# Mutating a minibinder against a VOC family protein

A tryptophan in a loop is the most distinctive residue of this site on the target, a VOC family protein from Pseudomonadota. Nearby runs a leucine-rich strand that also carries a glutamate. The binder is a 69-residue miniprotein. Every structure and outcome here is a prediction, with no measured affinity behind it.

Target sequence: MIGYTTVGTNDLQRAMAFYDALFGSVGITRLLELPQIAAWGVNWSKPIFGVAKPYDGSRATPGNGVMIALGQRTRAKVRTLHAKALELGGSDEGMPGVRGADGSQAFYAAYVRDLDGNKLCFYCVGPGGDD

Starting binder: QEVFDVKLNKQAAKEDPRRIAELLASMLYEILKGKKELVTLRIKGGTEETRRIIKELMEDFLSRRLSNN

In the starting model, the binder's first strand runs along the target strand, with backbone hydrogen bonds from binder K7 to target E33 and from binder N9 to target L31. The binder's second helix covers target Y4, L32, L34, I37 and the tryptophan, W44. Each mutant is made from, and compared with, the best design so far, called the parent.

## D5P

D5P, in the binder's first strand, ranks better and becomes the parent. The aspartate only grazes target E33, L34 and P35, whereas the proline rests against P35. A nonpolar ring plausibly suits that neighbour, and it also removes a negative charge near E33. Other contacts shift too: binder L28 reaches target L34, for example, while binder M27 leaves target I37.

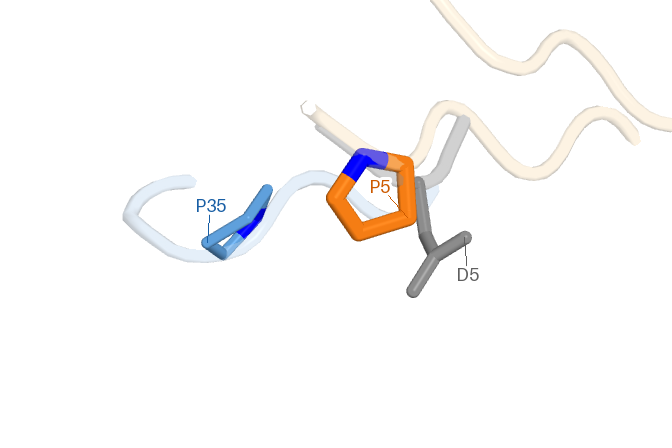
D5P beside target P35, with the old side chain in gray, the new one in orange and the target in blue. Each close-up shows one of several predicted models, with close polar atoms joined by dashes; the text goes by what most predictions agree on, which may be fewer bonds.

## L8I

L8I, further along the strand, is predicted to be harmless but no help, so the parent stays. Either isomer packs against target W44. Binder N9 gains a hydrogen bond to W44 and loses one to the target R30 backbone, among other exchanges that seem to cancel out.

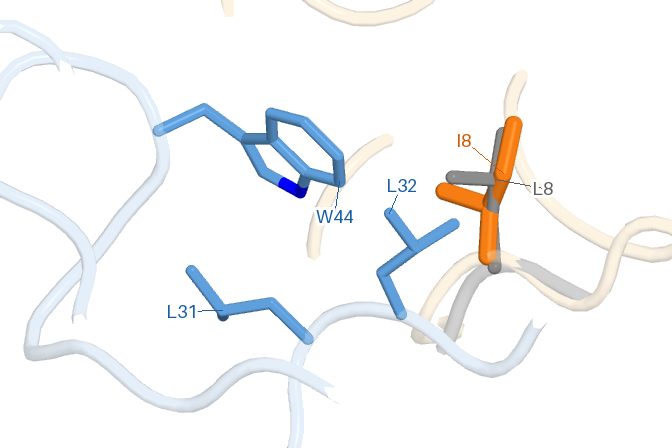
L8I with target L31, L32 and W44.

## L8I and L28A

Combining L8I with L28A, in the second helix, is expected to help, and both mutations are carried forward. Binder I8 keeps the contact with target W44, while A28 gives up most of the leucine's contact with target L34. The binder also gathers around the tryptophan loop: its N9 hydrogen-bonds to W44, its A12 packs against that residue, and its E15 bonds to the target S45 backbone.

Since L8I alone is neutral, the gain points to L28A, by itself or in concert with I8. Perhaps a smaller side chain lets the helix settle more comfortably.

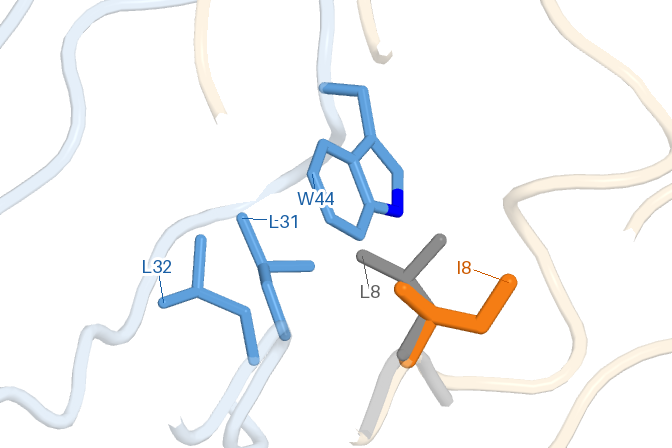
L8I in the L8I and L28A mutant, with target L31, L32 and W44.

## I20M

With I20M in the second helix, the design is predicted to bind far worse. Methionine still touches target W44, as isoleucine does, but binder I8, N9 and A12 all lose their contacts with it. The longer, flexible chain may disturb the way these neighbours fit around the indole ring.

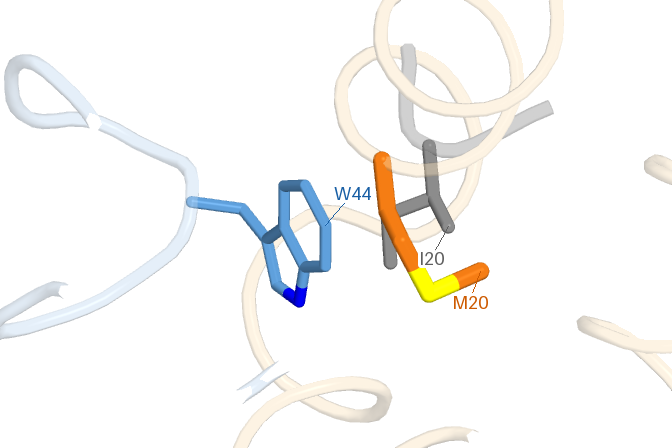
I20M next to target W44.

## N9L

N9L, in the loop after the first strand, ranks far worse. The parent's asparagine pairs with the backbone of target L31, packs against that residue and hydrogen-bonds to target W44. The mutant cannot be placed reliably, so its contacts are unknown. Leucine is similar in size but lacks the amide, which suggests that polarity matters here.

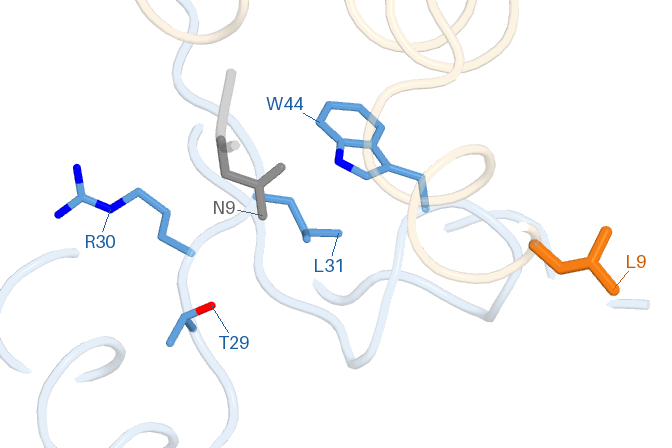
N9L superimposed on the parent's pose, with target T29, R30, L31 and W44.

## N9I

N9I is also predicted to be very harmful. Again the model settles on no trustworthy arrangement of the complex. Isoleucine has no side-chain group to hydrogen-bond with target W44, and its branching close to the backbone may restrict the binder's loop.

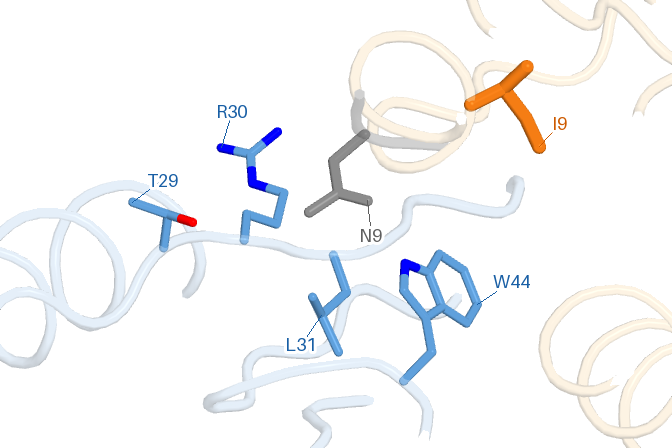
N9I overlaid on the parent's pose, with target T29, R30, L31 and W44.

## K44E

K44E, in the binder's second strand, is predicted to be helpful and joins the parent. Neither the lysine nor the glutamate makes a lasting contact with the target, and elsewhere binder S26 loses its hydrogen bond to target Y4. The contacts do not explain the gain from this charge reversal.

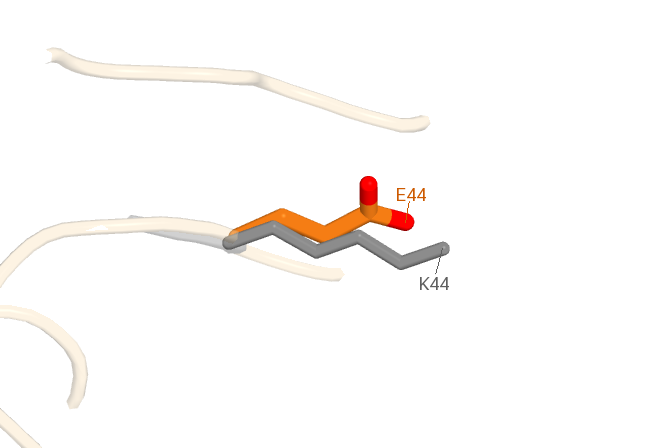
K44E on the binder, with no target residue near enough to draw.

## I20A

I20A ranks worse than the parent. Alanine still contacts target W44, but binder I8 and N9 lose their hold on it, and binder E15 loses its bond to the target S45 backbone. N9 bonds instead to target T29 and R30. Both a longer and a shorter side chain at binder position 20 thus unsettle the same neighbours, so isoleucine's compact, branched shape probably supports the cluster.

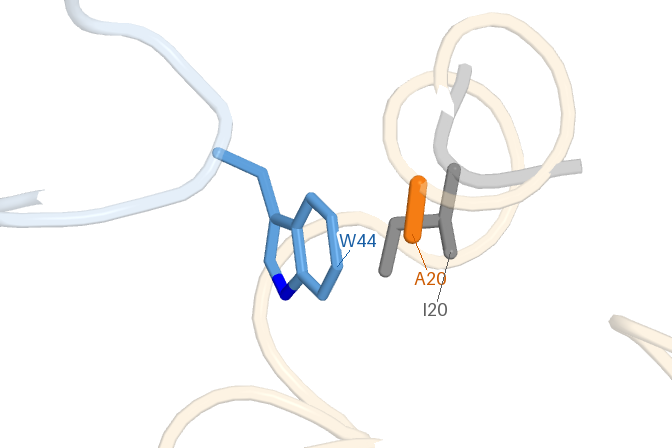
I20A next to target W44.

## N9W and M27W

Together, N9W in the loop and M27W in the second helix are expected to hurt badly. Binder W9 keeps the backbone pairing with target L31 and adds contacts with R30, L32 and E33, but lacks the hydrogen bond to target W44. Binder W27 extends the methionine's footprint on target Y4, L32 and I37 to T6, L34 and A39.

Meanwhile, binder K7 loses its salt bridge to target E33, and binder I8 comes off W44. The large rings may win their contacts at the expense of better ones, though neither mutation can be blamed separately.

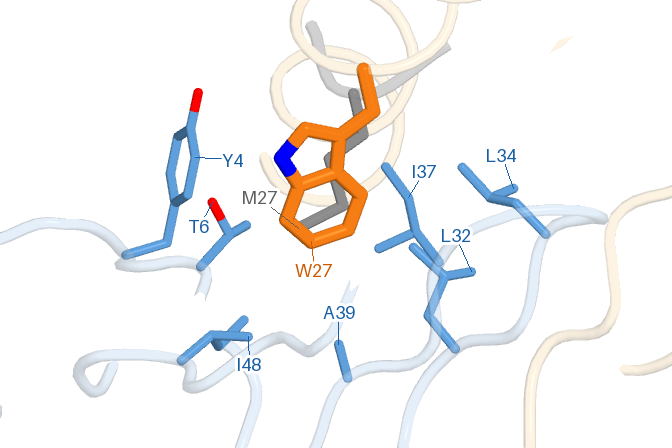
M27W in the N9W and M27W mutant, with target Y4, T6, L32, L34, I37, A39 and I48.

## F4H

F4H, early in the first strand, is predicted to bind far worse. Phenylalanine lies against target L34 and P35, while the histidine mutant has no dependable docked structure. That nonpolar patch probably prefers a phenyl ring to the smaller, more polar imidazole.

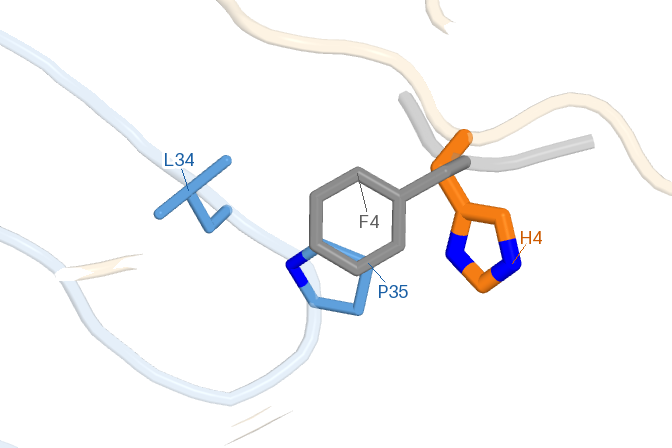
F4H with target L34 and P35.

## R19N

R19N, in the second helix, leaves the ranking about level and is not kept. In this parent the arginine only brushes target W44 and S45, and the asparagine only brushes W44. There seems to be little interaction to lose.

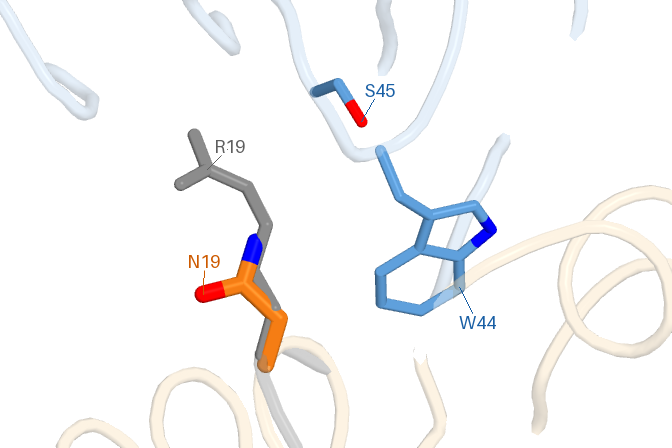
R19N near target W44 and S45.

## P5H

P5H, in the first strand, is predicted to be harmful. Proline's packing against target P35 gives way to glancing contacts with E33, L34 and P35, and binder E15 loses its bonds to the backbone of target W44 and S45. Histidine behaves much like the starting aspartate, which suggests that proline's nonpolar ring or its rigidity is what counts.

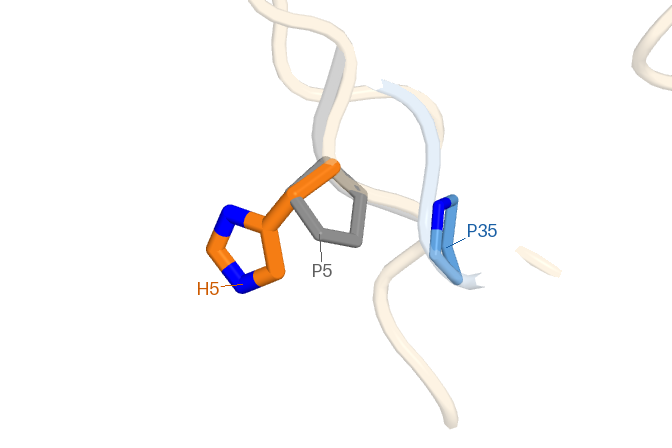
P5H beside target P35.

## K7A

K7A, on the same strand, ranks worse. The backbone hydrogen bond to target E33 survives, but the salt bridge and packing against that glutamate disappear. The lysine side chain therefore appears to add something to strand pairing, through its charge, its long aliphatic stem or both.

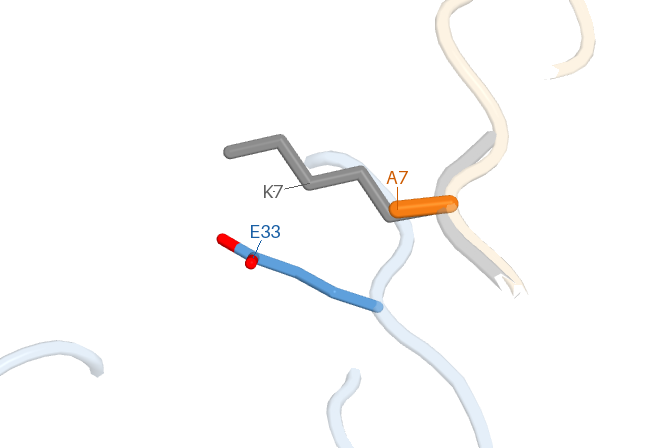
K7A opposite target E33.

## L24H

L24H, in the second helix, is expected to hurt severely. Leucine touches both target L32 and W44, linking the strand and loop parts of the site. With histidine, the binder's position becomes uncertain. A likely reason is the cost of burying a polar ring between hydrophobic side chains.

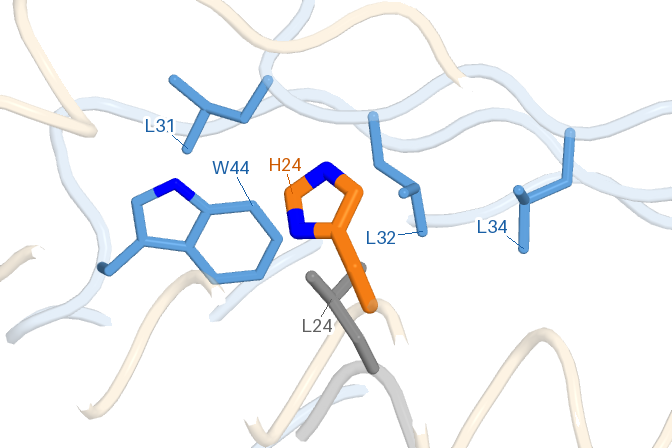
L24H with target L31, L32, L34 and W44.

## T40I

T40I, in the second strand, ranks about the same, and the parent is retained. Neither side chain engages the target consistently. Binder S26 regains its hydrogen bond to target Y4 with no evident benefit, so that bond seems to matter little.

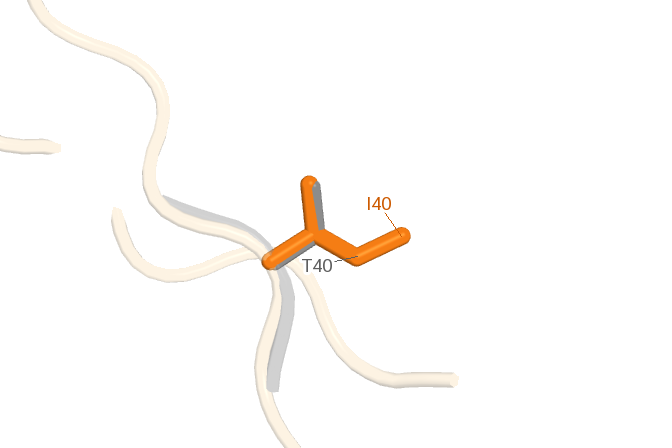
T40I on the binder, with no target residue close enough to show.

## N9E

The loop mutant N9E is predicted to bind far worse. Glutamate loses the asparagine's contacts with target L31 and W44 and only skims target V42 and N43. Binder K7 loses its salt bridge and binder I8 its packing against W44, suggesting a wider shift. Polarity alone is apparently not enough here: the extra length, the charge or both seem to fit poorly.

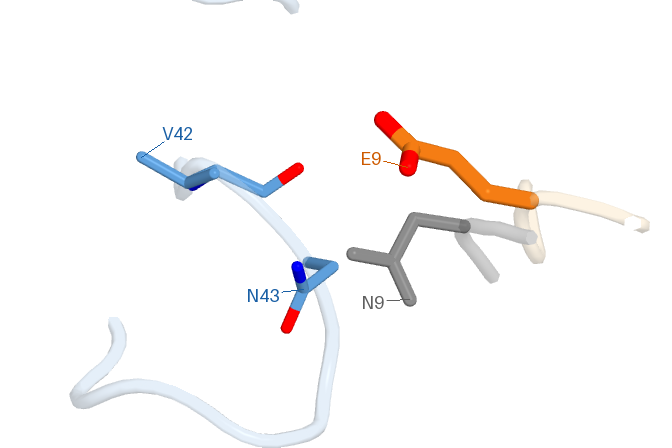
N9E with target V42 and N43, the parent binder superimposed on the mutant's pose.

## D5P, L8I, L28A and K44E together

The best design of the series carries D5P, L8I, L28A and K44E. It ranks far better than the start, and its interface is predicted with confidence.

Final binder: QEVFPVKINKQAAKEDPRRIAELLASMAYEILKGKKELVTLRIEGGTEETRRIIKELMEDFLSRRLSNN

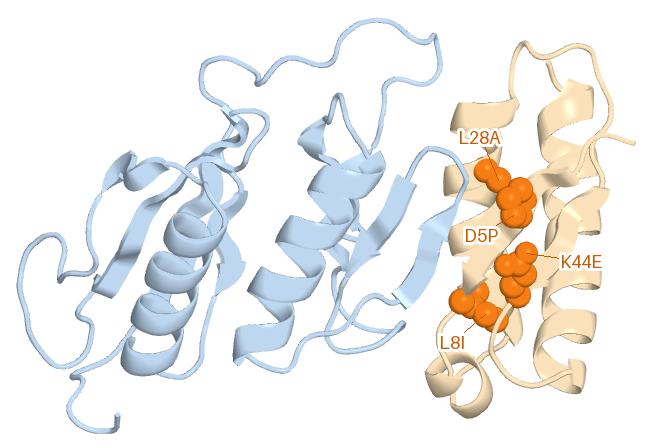
The whole final complex, with the target in pale blue, the binder in pale orange and the side chains that differ from the start as orange spheres.

## What this target wants from a binder

The predictions favor a close fit around target W44. Binder I8, A12, I20, L23 and L24 supply nonpolar packing, N9 hydrogen-bonds to the tryptophan, and E15 bonds to the backbone of its loop. Binder position 9 does best with asparagine's small, neutral amide, position 20 with isoleucine and position 24 with leucine, while position 8 accepts leucine or isoleucine.

Along the target strand, the models favor backbone pairing through binder K7 and N9, with the lysine side chain meeting target E33. Binder F4, P5 and V6 give nonpolar cover to target L34 and P35. Binder M27, I31 and K33 complete the interface, though none is tested alone, and alanine is preferred to leucine at binder position 28 when I8 is present. Binder positions 19 and 40 tolerate the substitutions tried, and glutamate is favored at binder position 44 for reasons that remain unclear.

The predictions argue against histidine at binder positions 4, 5 and 24, hydrophobic or acidic replacements for N9, a longer or shorter residue in place of I20, and trimming K7. Added bulk also deserves caution when its new contacts come with losses at target W44 and E33.